Side-chain substitutions in a minibinder against 5-hydroxyisourate hydrolase

Target, 5-hydroxyisourate hydrolase from Diptera: MDVHQRYIIRVTTEPVSAPSSPSSSDMPSHKSLTISTHILDTSRGRAATNVPVTLFKLENDIWKQISQNVTNQDGRAPGLVPNGDLTVGLYKLHFDTAEYFKQTTTRFLYPFVEIVFNCDELGHYHIPLLLNPFGYSTYRGT

Starting binder, 74 residues: QGFNLDEAKKVMSPEEIKRLIPKLKAIRILLNSGEFNEEVAKHFEPILFREFIKVFKITSLDDLREAVVELLKQ

Structure prediction before any mutation:
Amino acid sequence: MDVHQRYIIRVTTEPVSAPSSPSSSDMPSHKSLTISTHILDTSRGRAATNVPVTLFKLENDIWKQISQNVTNQDGRAPGLVPNGDLTVGLYKLHFDTAEYFKQTTTRFLYPFVEIVFNCDELGHYHIPLLLNPFGYSTYRGT
Amino acid sequence: QGFNLDEAKKVMSPEEIKRLIPKLKAIRILLNSGEFNEEVAKHFEPILFREFIKVFKITSLDDLREAVVELLKQ
Repeated sequence: MDVHQRYIIRVTTEPVSAPSSPSSSDMPSHKSLTISTHILDTSRGRAATNVPVTLFKLENDIWKQISQNVTNQDGRAPGLVPNGDLTVGLYKLHFDTAEYFKQTTTRFLYPFVEIVFNCDELGHYHIPLLLNPFGYSTYRGT
Repeated sequence: QGFNLDEAKKVMSPEEIKRLIPKLKAIRILLNSGEFNEEVAKHFEPILFREFIKVFKITSLDDLREAVVELLKQ
């Protein structure tokens, strides 16, 4: 297991339930907005490791940085949503794909990839990136 | 019904098979994590992948998993 204690922001893998404040007999509920990604290098058939990923939210016409992490050995960035305080709205993921391809001296077309998506309700949004040197694809995953 | 690499070689060139291998490895990763389904399949080189599906008569995710595992043993 690689030690990832160098993450800028500490990662928790468990959702944090909101404290219940029942005024009568209401059951507590937890609903949050979470975002994850998974990067696969489809030209090599493996996870894309050590890819810098930055998450932004659009607020007042400005992309505000929420978090930054790098992908692990599985091609995932578990520290992408640090506190679970995300609200509905427009989000953007920035993938530093040049940093990835330079690791293997690979020629590539896209120095970075940005994916804008709309989180119009609370819930989980999994946004994978299928990446090769001269193309990419994304979709809402599970 | 059975997976057969020799049958695939009759309809796919060596270069097409070589190009398919890394796609199959990526598909295996997504199958193993539960992230692969028919909608996701559209994002893998669809012409070549459709020929793979047709040649091996794949009609389910289980068929796909078996074919991918067997092909990658080669």

The target site combined strand residues, including His38, Leu40, Gly45, Arg46, His126, Leu130 and Ser137, with loop residues such as Thr42, Ser43, Arg44, Arg76 and Tyr139. The binder met it with helix 2 (Pro22, Lys25, Ile29, Leu30), helix 3 (Val40, His43) and loop residues Glu35 and Phe44.

All structures and all gains or losses in binding were computed, and none was checked by experiment. Each round made substitutions in the baseline, the best binder so far, and was compared with it.

1. Ile29Leu changed a helix 2 residue that packed against target Leu40 and Arg46, while Lys54Arg and Leu72Tyr changed residues with no steady target contact. The variant came out behind in the prediction. Leu29 kept the same partners, and the other two still made no lasting contact, but the binder shifted. The contacts did not explain the loss.

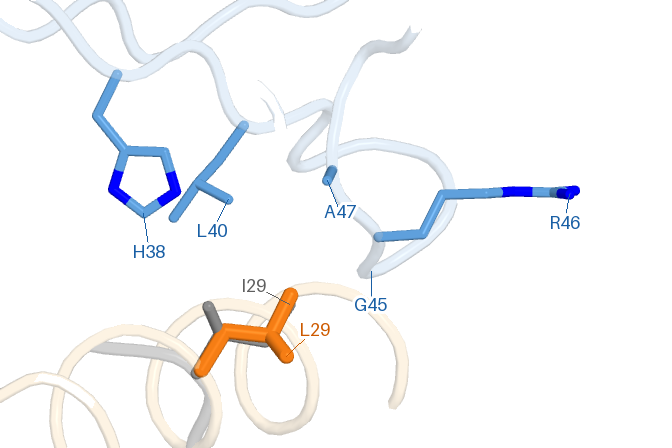
Ile29Leu near target Leu40 and Arg46, with the old side chain gray, the new one orange and target residues blue. Throughout, dashed lines are the polar contacts of just the one model drawn; the text follows the consensus of the predictions, so the two can differ.

2. Ile29Ser altered the same packing residue, and Gly34Glu a loop residue that grazed target Thr142. The result was a large predicted loss, with no reliable binding arrangement. Serine may have been too small and polar to cover target Leu40, or the loop may have needed glycine's flexibility.

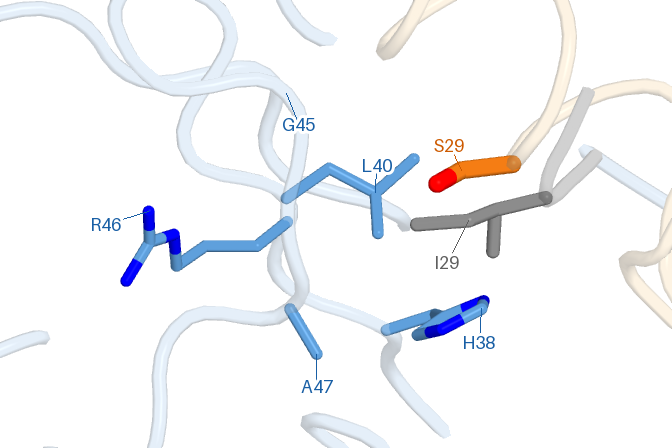
Ile29Ser laid onto the baseline pose, near target Leu40, Gly45 and Arg46.

3. Ile29Glu, Leu30Tyr and Phe44Met replaced three hydrophobic contacts: both helix residues lay against target Leu40, and Phe44 against target Thr42 and Leu130. This design scored far below the baseline and could not be placed with confidence. Burying a charge beside a leucine is generally costly, although any of the three could have been responsible.

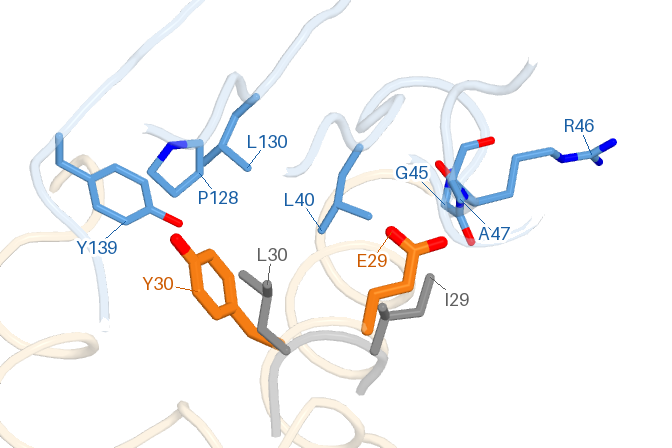
Ile29Glu and Leu30Tyr laid onto the baseline pose, near target Leu40, Arg46 and Leu130.

4. Ala26Tyr replaced a helix 2 residue that only brushed target Leu40, Thr42 and Gly45, and Val40Trp a helix 3 residue resting on target Tyr139. The pair came out far behind in the prediction, leaving the binder's position uncertain. One or both rings probably needed more room than the interface offered.

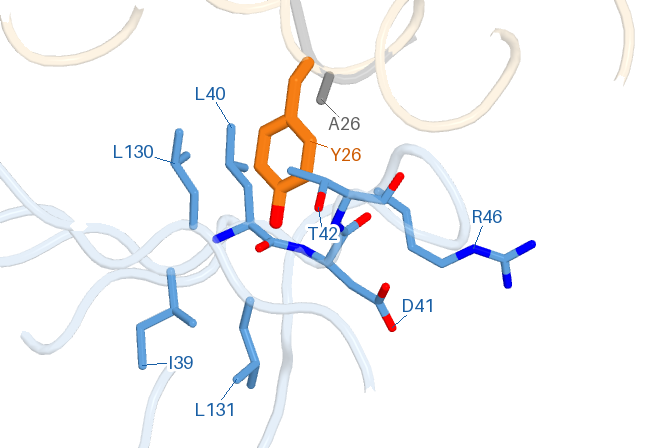
Ala26Tyr laid onto the baseline pose, near target Leu40, Thr42 and Leu130.

5. His43Lys was made alone. The histidine, on helix 3, hydrogen-bonded to target Ser137 and packed against it and Tyr139. A large predicted loss followed, and no dependable complex emerged. A flexible, charged lysine was probably a poor substitute for a flat ring that could pack and hydrogen-bond at once.

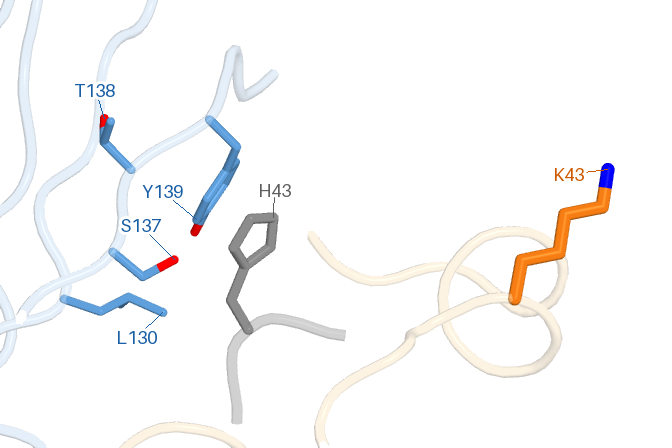
His43Lys laid onto the baseline pose, near target Ser137 and Tyr139.

6. Glu35Pro removed hydrogen bonds to target His38 and His126 and a salt bridge to target Arg76, while Phe44Tyr added a hydroxyl to the ring lying on target Thr42 and Leu130. The variant scored far below the baseline, without a credible pose. Proline cannot supply glutamate's polar interactions, which was a plausible cause, though the tyrosine may also have contributed.

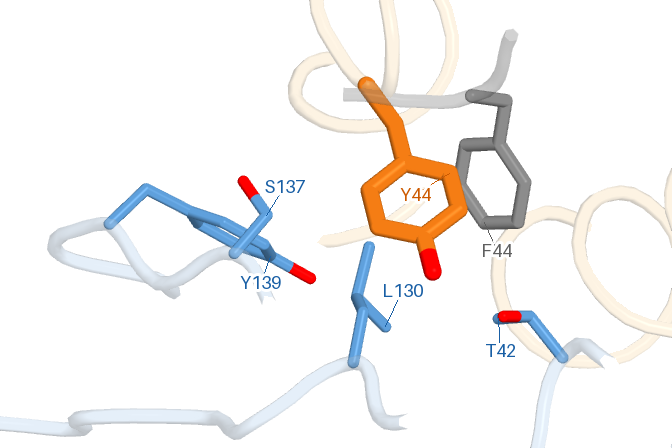
Phe44Tyr laid onto the baseline pose, near target Thr42 and Leu130.

7. Leu30Ile reshaped a side chain touching target Leu40, and Phe44Trp enlarged the one touching target Thr42 and Leu130. The predicted loss was large. In a shifted pose, Ile30 reached target Leu40 and Leu130, and binder Ala26 and Glu35 gained packing. However, Trp44 kept only Leu130, and binder His43 lost its hold on target Ser137 and Tyr139. The larger ring may have displaced its histidine neighbor.

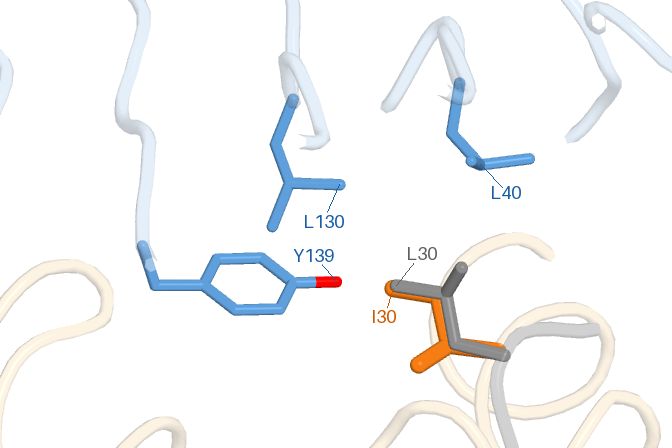
Leu30Ile near target Leu40, Leu130 and Tyr139, with the old binder laid onto the new pose.

8. Leu30Ala, on its own, shortened the side chain packed against target Leu40. It came out far behind in the prediction, and the binder had no well-defined placement. A methyl group presumably could not span the gap that leucine had filled, marking this as an important hydrophobic contact.

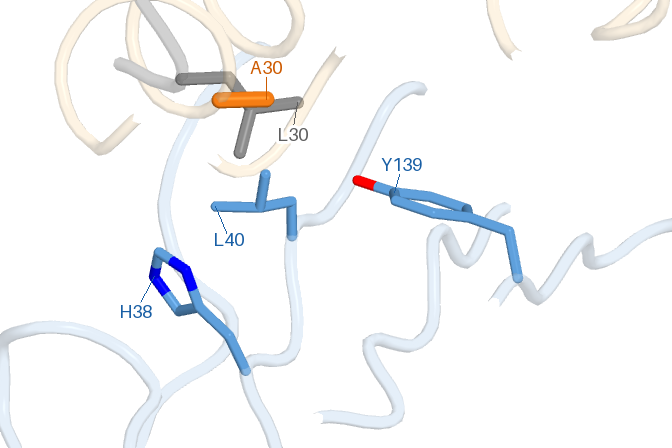
Leu30Ala near target His38, Leu40 and Tyr139.

9. Pro22Ala, Leu30Gln and His43Tyr changed residues that touched, respectively, target Ser43 and Arg44, target Leu40, and target Ser137 and Tyr139. Together they scored far below the baseline and gave no trustworthy pose. Positions 30 and 43 had each proved sensitive alone, so they were the likelier causes, and little could be concluded about Ala22.

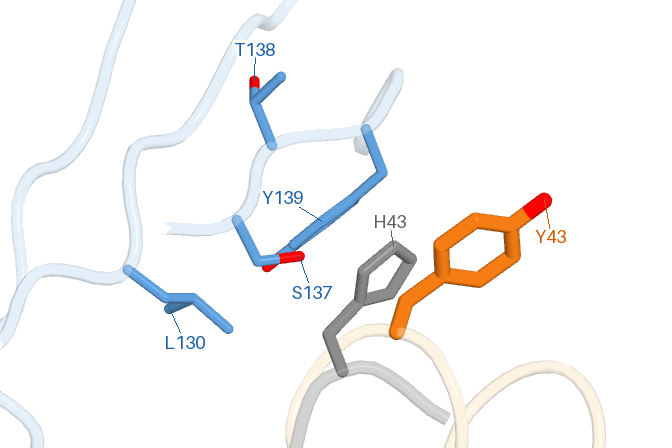
His43Tyr laid onto the baseline pose, near target Ser137 and Tyr139.

10. Ser33Thr added a methyl group at the end of helix 2, where serine had made glancing contact with target Arg76. This brought a large predicted loss. The binder adopted a different pose, with the Thr33 backbone hydrogen-bonded to that of target Thr142. Branching close to the backbone may have disturbed the helix end and the loop carrying binder Glu35.

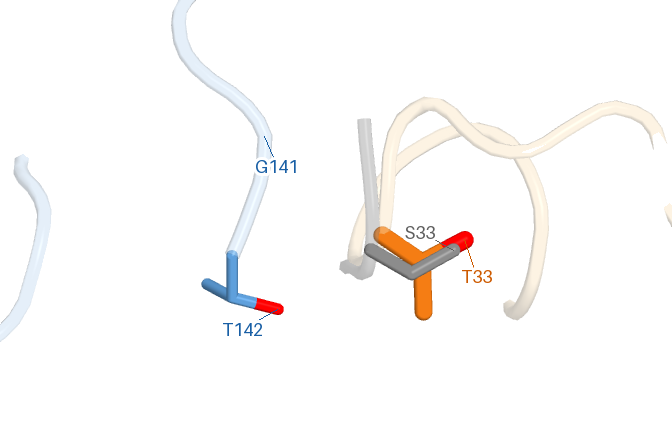
Ser33Thr near target Gly141 and Thr142, with the old binder laid onto the new pose.

11. Ala26Val enlarged the helix 2 residue that lightly touched target Leu40, Thr42 and Gly45. It came out ahead in the prediction and became the baseline. Val26 packed against those same residues, apparently filling a small gap with nonpolar surface. A space of that size would also fit the loss in round 4, where the much larger tyrosine had been tried.

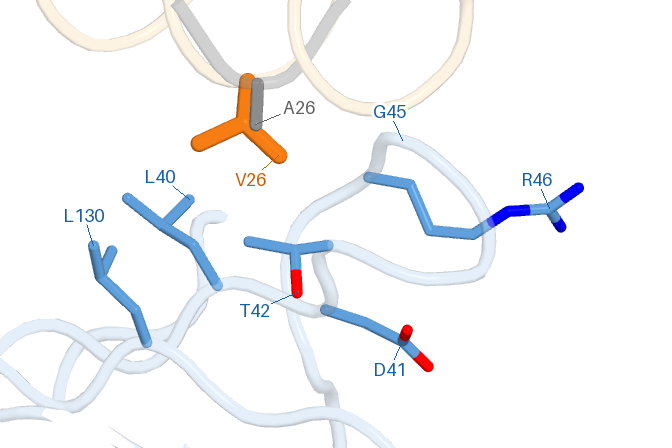
Ala26Val near target Leu40, Thr42 and Gly45.

12. Val26Ala undid that packing, alongside Lys23Gln, at a residue grazing target Thr42, and Leu61Glu, at one with no steady target contact. The variant scored about level with the baseline, which was retained. Ala26 again made only light contact and Glu61 none that lasted, but Gln23 hydrogen-bonded to the backbone of target Thr42. That bond may have offset the lost packing.

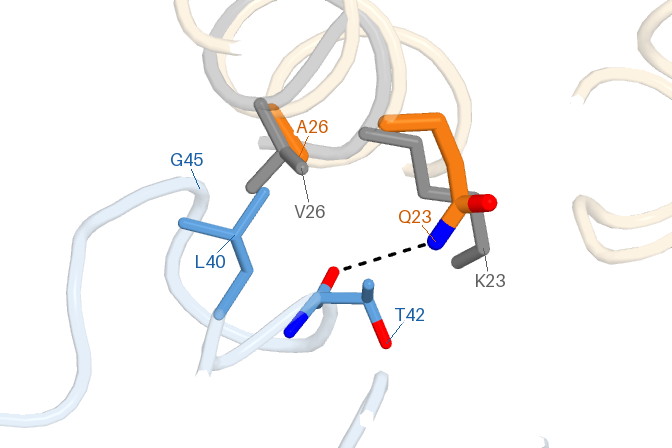
Val26Ala and Lys23Gln near target Leu40, Thr42 and Gly45, with the old binder laid onto the new pose.

13. Leu30Ile was tested alone, at the contact with target Leu40. It scored below the baseline. Ile30 still packed on Leu40, but the binder moved, bringing its His43 onto target Leu130 and its Phe49 onto target Ile8. Since isoleucine and leucine are the same size, shape seemed to matter here as well as bulk.

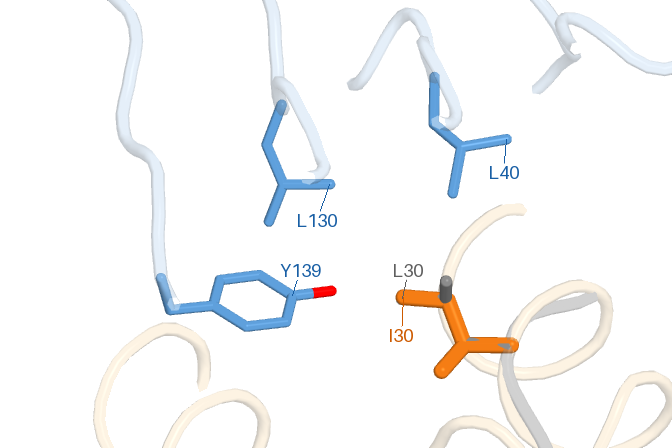
Leu30Ile near target Leu40, Leu130 and Tyr139, with the old binder laid onto the new pose.

14. Pro22Ile changed the contact with target Ser43 and Arg44, Leu30Ala the contact with target Leu40, and Asn37Arg a loop residue that skimmed target Thr142. The design came out far behind in the prediction and could not be positioned reliably. Leu30Ala had done as much alone in round 8, so the effects of the other two stayed unknown.

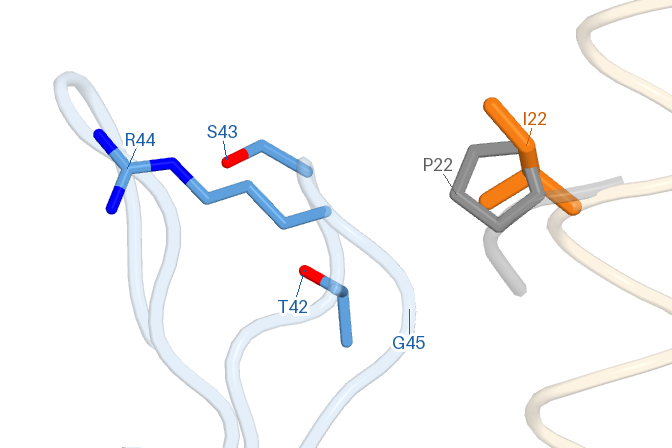
Pro22Ile laid onto the baseline pose, near target Ser43 and Arg44.

15. Pro22Ala replaced the proline packed on target Ser43 and Arg44, and Ala41Leu a helix 3 residue with no steady target contact. The pair gave a predicted gain and was carried forward. The pose shifted: Ala22 lightly touched target Thr42 through Gly45, Leu41 brushed target Tyr7 and Ile9, and binder Glu35 gained packing on target His126. Alanine may have suited helix 2 better, or leucine added useful nonpolar contact; their effects could not be separated.

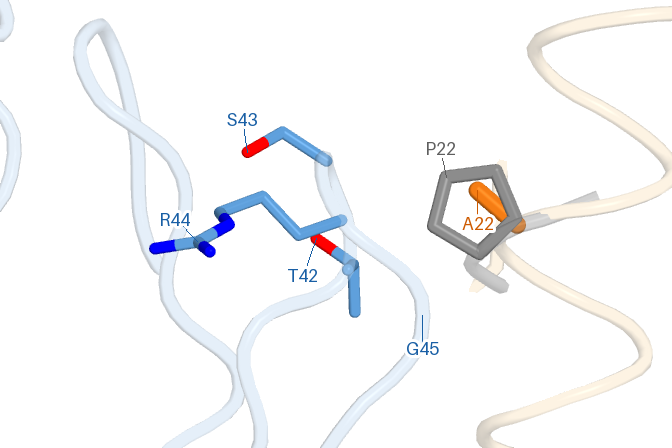
Pro22Ala near target Thr42, Ser43, Arg44 and Gly45, with the old binder laid onto the new pose.

16. His43Lys was tried on this newer baseline, where the histidine hydrogen-bonded to target Ser137 and packed on target Tyr139. The outcome was a predicted loss. Lys43 lay against target Leu130 and Ser137 without the hydrogen bond. As the binder shifted, its Glu39 met target Tyr139 and its Phe44 left target Leu130. As in round 5, lysine seemed unable to fill both of histidine's roles.

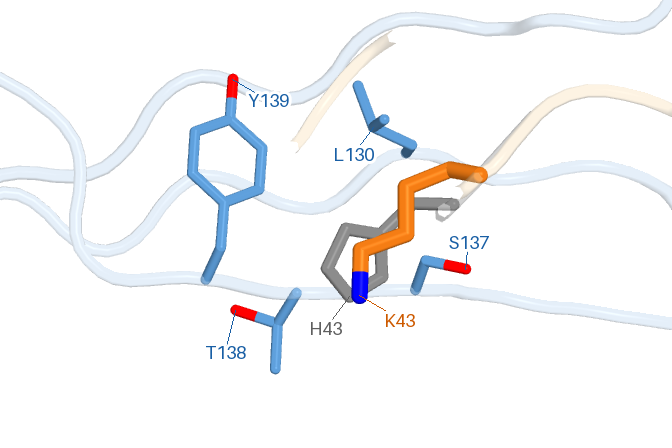
His43Lys near target Leu130, Ser137 and Tyr139.

17. Val26Thr exchanged a methyl for a hydroxyl in the side chain packed on target Leu40, Thr42 and Gly45. The variant came out behind in the prediction. Thr26 kept Leu40 and Thr42 but lost Gly45, while the pose shifted and binder Ala22 settled against target Ser43 and Arg44. Threonine nearly matches valine in shape, so polarity was the likely drawback.

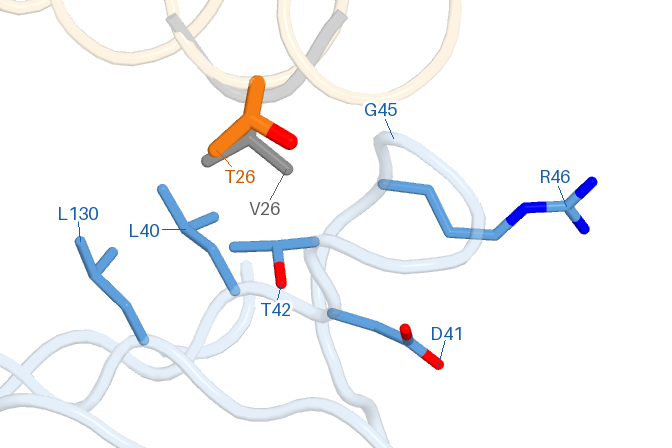
Val26Thr near target Leu40, Thr42 and Gly45.

18. Lys23Asn changed a residue grazing target Thr42, Leu30Ala the one packed on target Leu40, and Thr59Ala a loop residue brushing target Ile8, Ile9 and Arg10. The combination scored far below the baseline. In a shifted pose, Asn23 still grazed Thr42, and neither alanine held a target contact. Losing Leu30 was again the most probable cause.

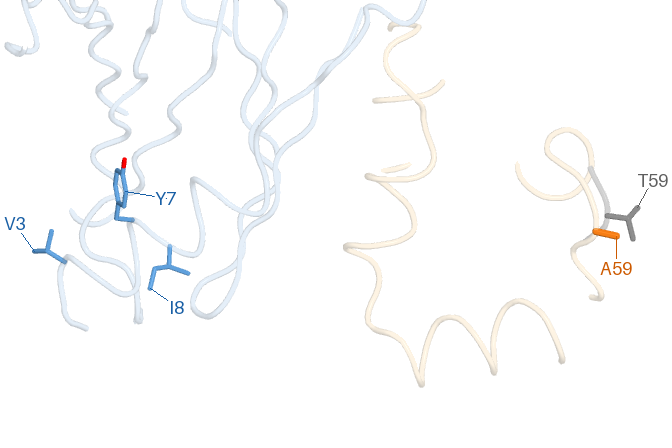
Thr59Ala near target Val3, Tyr7 and Ile8.

19. Lys23Gln changed the residue lightly touching target Thr42, while Lys18Glu on helix 2 and Leu71Ile on helix 5 changed residues with no steady target contact. This design scored above the baseline and replaced it. Gln23 only grazed Thr42, without the hydrogen bond of round 12, and the other two still made no lasting contact. The pose shifted, and binder Gly34 lost a backbone hydrogen bond to target Thr142 and binder Glu35 its packing on target His126. The contacts did not account for the gain, though reduced positive charge might have suited a site bearing several arginines.

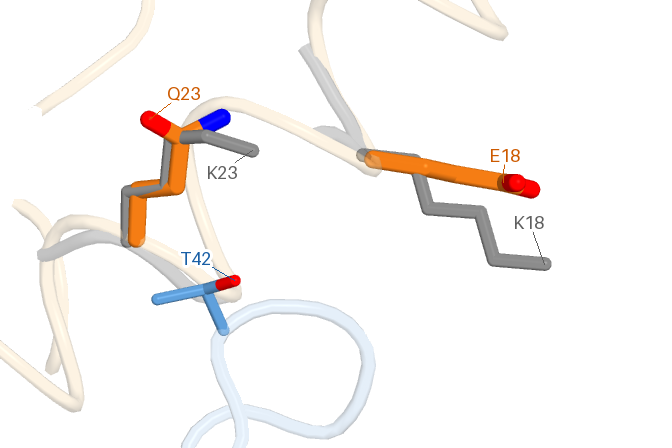
Lys23Gln and Lys18Glu, with target Thr42 drawn.

The round 19 design was the best overall. It carried Lys18Glu, Pro22Ala, Lys23Gln, Ala26Val, Ala41Leu and Leu71Ile, had a confidently modelled interface, and came out far ahead of the starting binder in the prediction.

Final binder: QGFNLDEAKKVMSPEEIERLIAQLKVIRILLNSGEFNEEVLKHFEPILFREFIKVFKITSLDDLREAVVEILKQ

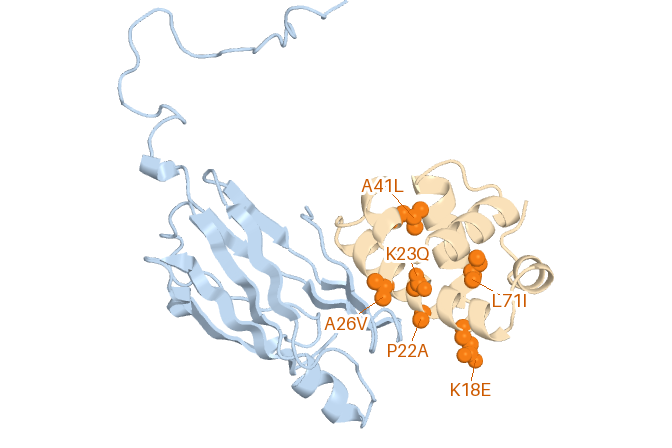
The whole final complex, with the target pale blue, the binder pale orange and side chains that differ from the start as orange spheres.

The predictions favored a close-fitting hydrophobic group around target Leu40, formed by binder Val26, Ile29 and Leu30. Position 26 did best with a small, branched, nonpolar side chain, the only substitution to give a predicted gain by itself. Position 30 preferred leucine to both alanine and isoleucine. Ile29 was only changed in combination, always with a predicted loss. Beside this group, binder Ala22 and Lys25 packed on target Ser43 and Gly45.

Elsewhere, the favored designs kept a carboxylate at binder position 35 facing target His38, His126 and Arg76, and histidine at 43 to hydrogen-bond with target Ser137 and pack on Tyr139. They also kept Val40 against target Tyr139 and Phe44 against target Leu130. Of these four, only His43 was tested alone.

The predictions argued against shrinking Leu30 or placing threonine at 26 or 33 or lysine at 43. With less certainty, since these came in combinations, they also disfavored polar residues at 29 and 30, proline at 35, and larger aromatic rings at 26, 30, 40 and 44.